Target, a YD repeat-containing protein from Kribbella: MKRSRAMTSAVATLAGLALAAVGTTGASAAPTEWQTFRDPPYTEDLDDFCDVPGLTVHLEGGSEGRERFTPHGVDGLLHLQVQAQDTEVYTNRANGKSVTWVTERQGQELHVTDNGDGTLTYVVNNTGNGVLYAEDGTILARQAGLFRYQIVYDYAGTLTDRSDDIKIGRPVILKQTGRQDDLCAAMVPAIS

Starting design, an 86-residue minibinder: SKMRRARILRGLIKMTLRPILMHYAGLGFTEEDYEELREKIRELVVKYVYGGDAIDSLSDDELRSEFFNEMSMLVAELVDKVQRRR

The site combines an apolar helical stretch of the target, including V11, L19 and V22, with strands bearing aromatic residues such as F147 and Y153 and acidic ones such as E67 and E88. The binder's helix 1 lies mainly against the strands, helix 2 meets the helical stretch, and helix 4 reaches P171 and Q176. All structures and mutation outcomes here are computed predictions, not measurements.

## Step 1: R38K

R38, in the binder's helix 2, rests against target L19. With R38K, the binder should bind much less avidly than the running best, here the starting design. The lysine only grazes target G169, and the binder shifts, losing the salt bridge from its K14 to target D86. Charge is conserved, so arginine's length or flat guanidinium group probably matters.

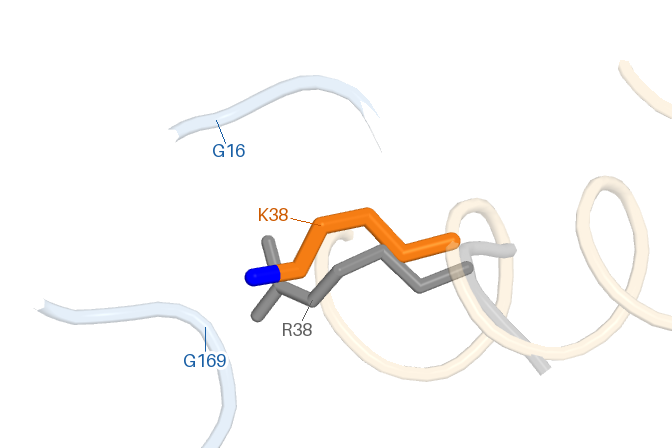
R38K near target G16 and G169, with the old side chain gray, the new one orange and target residues blue. These views use one predicted model apiece and draw its polar contacts as dashes; only those that persist from model to model count as bonds in the text.

## Step 2: V45F

The binder's V45, also in helix 2, contacts target V11. In silico, V45F looks like an upgrade, and it enters the running best. The phenylalanine finds no consistent target partner, and salt bridges to target E88 and D86 disappear, so the contacts do not explain the gain.

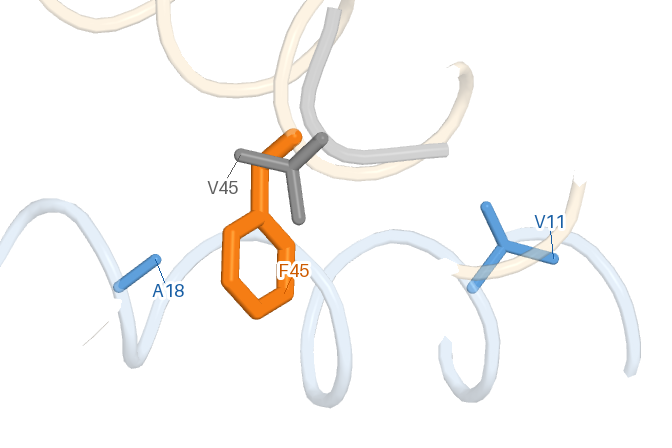
V45F with target V11 and A18.

## Step 3: N69F

N69, in the binder's helix 4, lies against target R170. What N69F is predicted to do is reduce binding sharply. The variant cannot be placed on the target with confidence. A bulky apolar ring may suit this charged loop less well than a small amide.

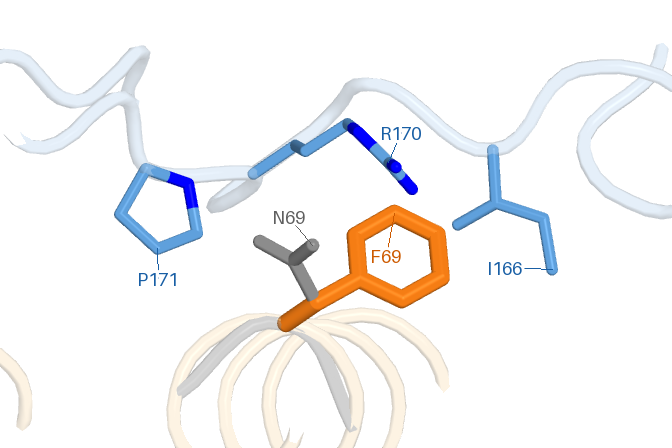
N69F laid onto the earlier pose, with target I166, R170 and P171.

## Step 4: R64Y

The binder's R64, in helix 4, leans on target Q176 and hydrogen-bonds to it. When R64Y is modeled, the complex is strongly destabilized. Tyrosine touches target F147 and Q176, but the hydrogen bond goes and the binder moves. A rigid ring probably cannot present a donor where flexible arginine does.

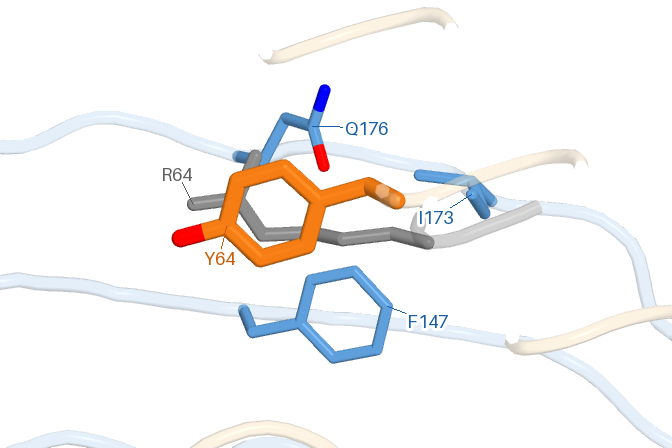
R64Y with target F147, I173 and Q176.

## Step 5: S1G

S1, at the binder's N-terminus, only brushes target D51. Adding S1G should make little difference to binding, and it is not kept. Glycine brushes D51 too, suggesting that the serine side chain contributes little.

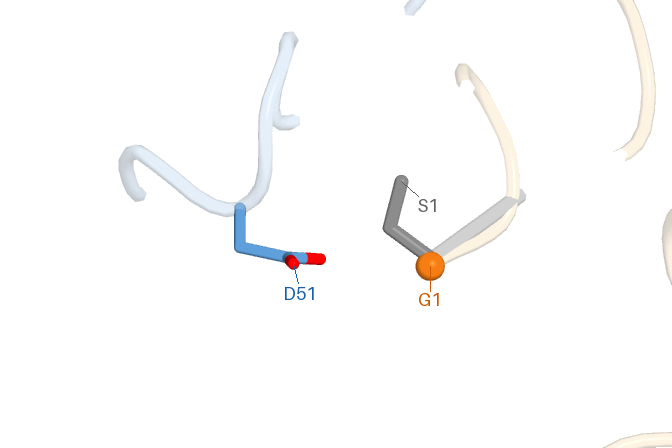
S1G beside target D51.

## Step 6: H23M

H23, in the binder's helix 1, sits among target F69, Y122 and Y153 and hydrogen-bonds to E109 and Y155. The binder with H23M should bind far less avidly than the running best. In a shifted pose, methionine contacts target Y122, I151 and Y153 and bonds to Y153 through backbone. Apolar packing apparently cannot replace the imidazole's hydrogen bonds.

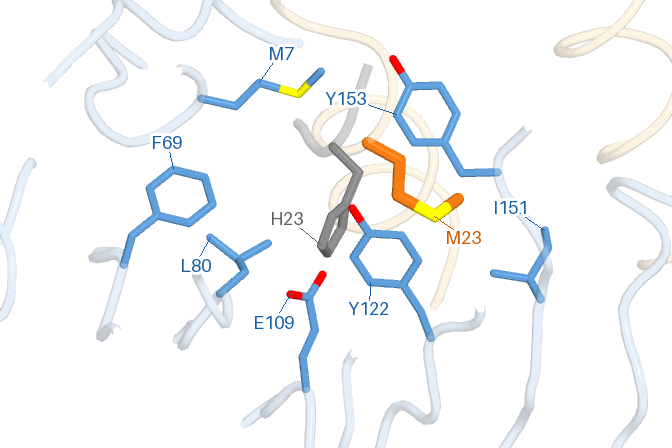
H23M among target F69, E109, Y122, I151 and Y153.

## Step 7: E31R

The binder's E31, in helix 2, has no lasting contact with the target. Checked in silico, E31R looks like a major downgrade. The arginine meets target Y42 and pairs with E88, but the binder is displaced and its R38 and R64 lose their partners. The reversed charge may favor a poorer arrangement, in which the new salt bridge costs more than it returns.

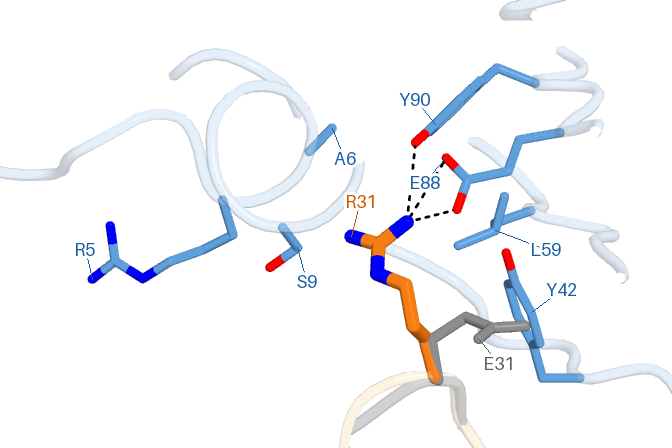
E31R with the old binder laid onto the new pose, near target Y42 and E88.

## Step 8: A25W

A25, in the loop after the binder's helix 1, makes no regular target contact. A25W is predicted to leave binding about as it was, and is set aside. Tryptophan spreads over target G23 and S28 through P31. This small-residue loop may be too pliable to reward the added contact.

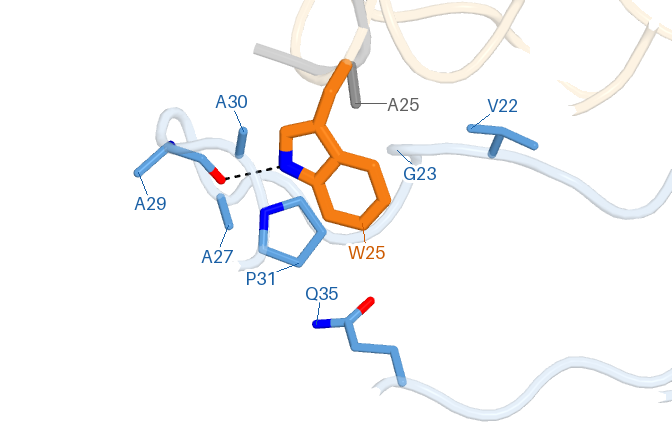
A25W with target G23, A29, A30 and P31.

## Step 9: H23Y

This mutation again replaces the binder's H23, with its aromatic neighbors and hydrogen bonds to target E109 and Y155. Modeling H23Y leaves the complex greatly destabilized. Tyrosine lies against target Y122, Y153 and R162 in an altered pose, without those bonds. Since methionine fares similarly, histidine's compact polar ring seems to count for more than bulk or aromaticity.

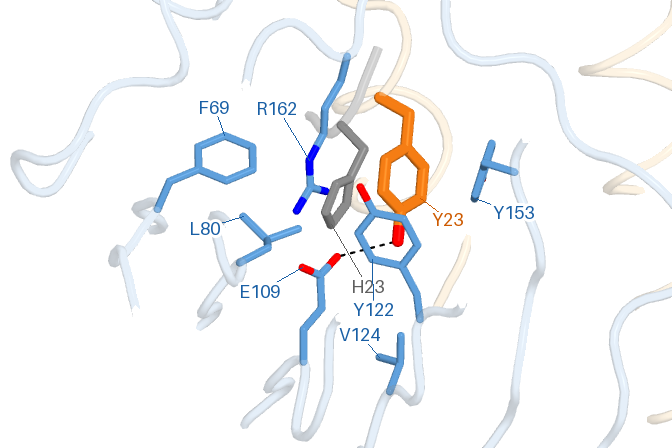
H23Y among target E109, Y122, Y153 and R162.

## Step 10: R64T

Here threonine replaces the binder's R64, the hydrogen-bond partner of target Q176. R64T should make binding much weaker. The short side chain meets target F147 and I173 as the binder repositions. Neither threonine nor tyrosine keeps the bond to Q176 despite carrying a hydroxyl, which points to a need for arginine's reach or charge.

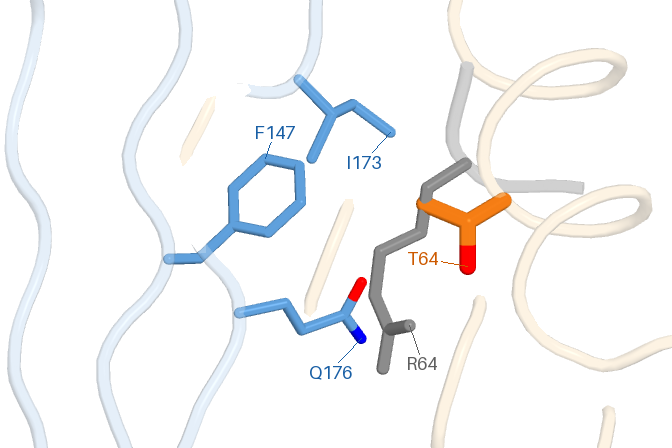
R64T with target F147, I173 and Q176.

## Step 11: Y24W

Y24, in the binder's helix 1, contacts target Y153 and hydrogen-bonds to the backbone of D154. The Y24W binder is expected to bind much less avidly than the running best. No reliable pose emerges. Tryptophan lacks the hydroxyl and is wider, and either difference could spoil the fit.

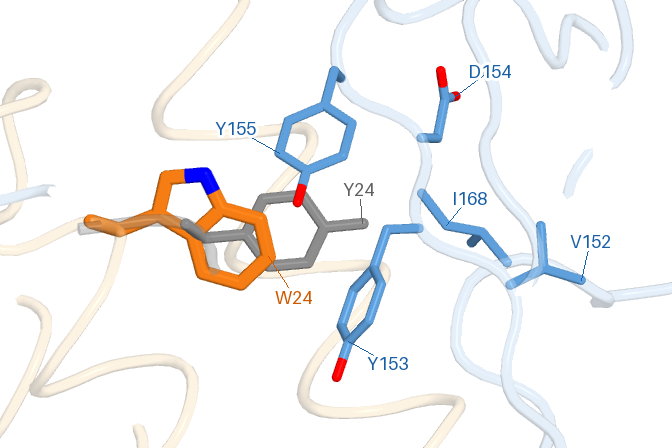
Y24W laid onto the earlier pose, with target Y153, D154 and Y155.

## Step 12: R42L

The binder's R42, in helix 2, makes only glancing contact with target A12 and A15. In silico, R42L looks like a severe downgrade. Leucine ends up on target Y149 and P171, while binder R38 leaves L19 and binder R64 loses its bond to Q176. A new apolar patch may draw helix 2 toward a competing surface.

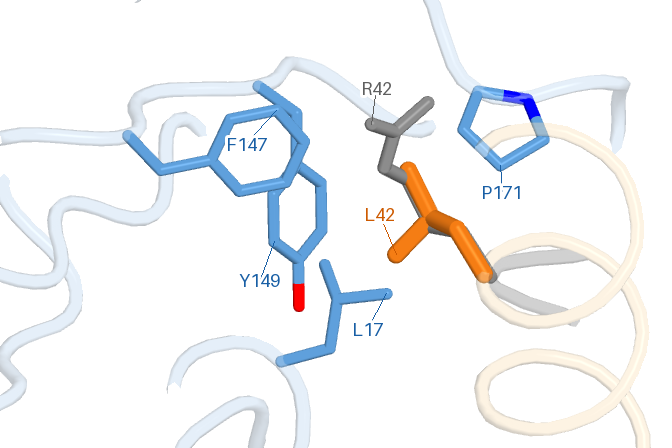
R42L with the old binder laid onto the new pose, near target F147, Y149 and P171.

## Step 13: L17N

L17, in the binder's helix 1, has no persistent target partner. The predicted effect of L17N is to cut binding steeply. The complex has no trustworthy pose, and the contacts offer no explanation. Asparagine is polar and a poor helix former, so it may undermine the binder's own fold.

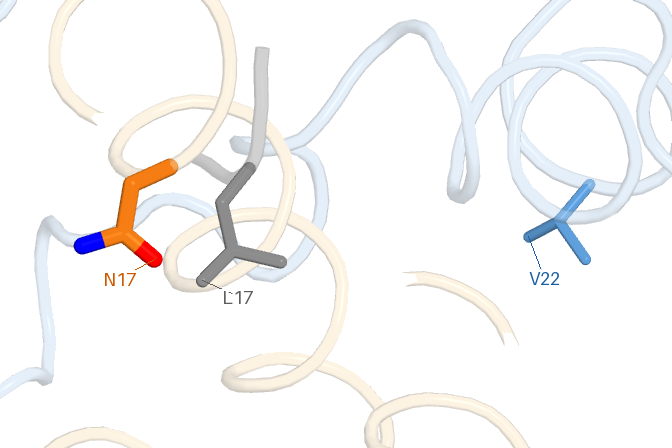
L17N near target V22.

## Step 14: R7Q

The binder's R7, in helix 1, forms a salt bridge with target E88, hydrogen-bonds to Y90 and touches L183. When R7Q is modeled, the complex is stabilized, and the mutation joins V45F in the running best. The pose adjusts: glutamine stays against target L183 and bonds to the backbone of D181 and L183, while binder R10 takes over E88. The shorter, neutral amide seems to suit this backbone and may free E88 for R10.

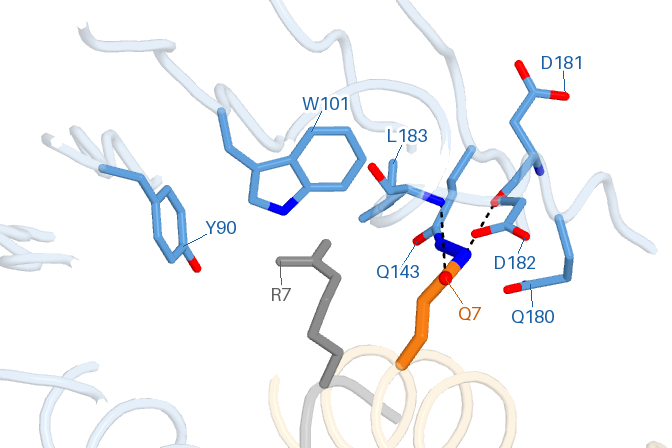
R7Q with target Y90, D181 and L183.

## Step 15: M22F

M22, in the binder's helix 1, nestles against target T25, E67, F69 and L80. Adding M22F should leave binding roughly unchanged, and it is not carried forward. The ring keeps target E67, F69 and L80 and adds P31, R68 and V82, but binder Q7 loses its bond to D181. Gains and losses may cancel.

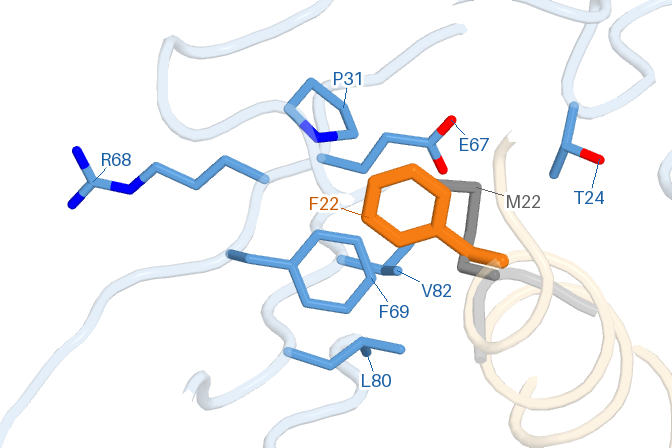
M22F among target P31, E67, F69, L80 and V82.

## The overall best

The best design carries V45F and R7Q, and its confidently modeled complex is predicted to be far better than the starting one.

Final sequence: SKMRRAQILRGLIKMTLRPILMHYAGLGFTEEDYEELREKIRELFVKYVYGGDAIDSLSDDELRSEFFNEMSMLVAELVDKVQRRR

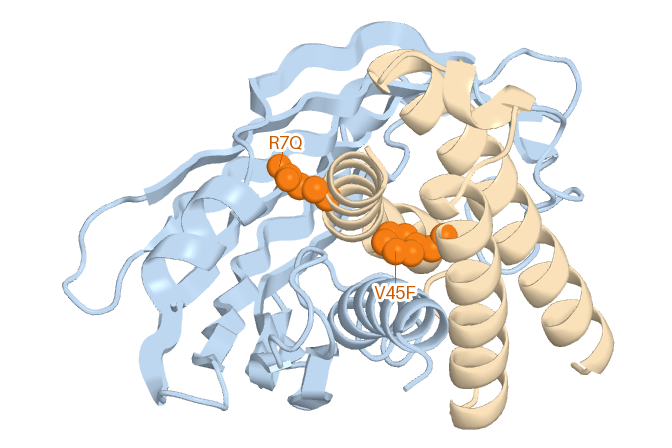
The final complex, with the target pale blue, the binder pale orange and the changed side chains as orange spheres.

## What the target wants

The predictions favor a binder whose helix 1 combines apolar packing with well-placed polar groups. In the final model, binder L12 and T16 cover target F147, R18 pairs with D39 and E67, and R10 and K14 share E88. Glutamine is preferred to arginine at position 7, and either methionine or phenylalanine serves at 22. Leucine at 17, histidine at 23 and tyrosine at 24 are best retained, although H23 now bonds to target R162 and D165, so its exact partners are uncertain.

Helix 2 does best with arginine at 38 and 42, glutamate at 31 and phenylalanine at 45, which finally rests on target V11 and A15. In helix 4, the predictions favor arginine at 64 for target Q176 and asparagine at 69 beside R170, with binder F68 covering target F147, Y149 and P171.

They disfavor trading the hydrogen bonds at 23 and 64 for apolar contact, and adding charges or apolar patches to helix 2 that invite another pose. Extra contact alone, as at 22 and 25, brings no predicted benefit.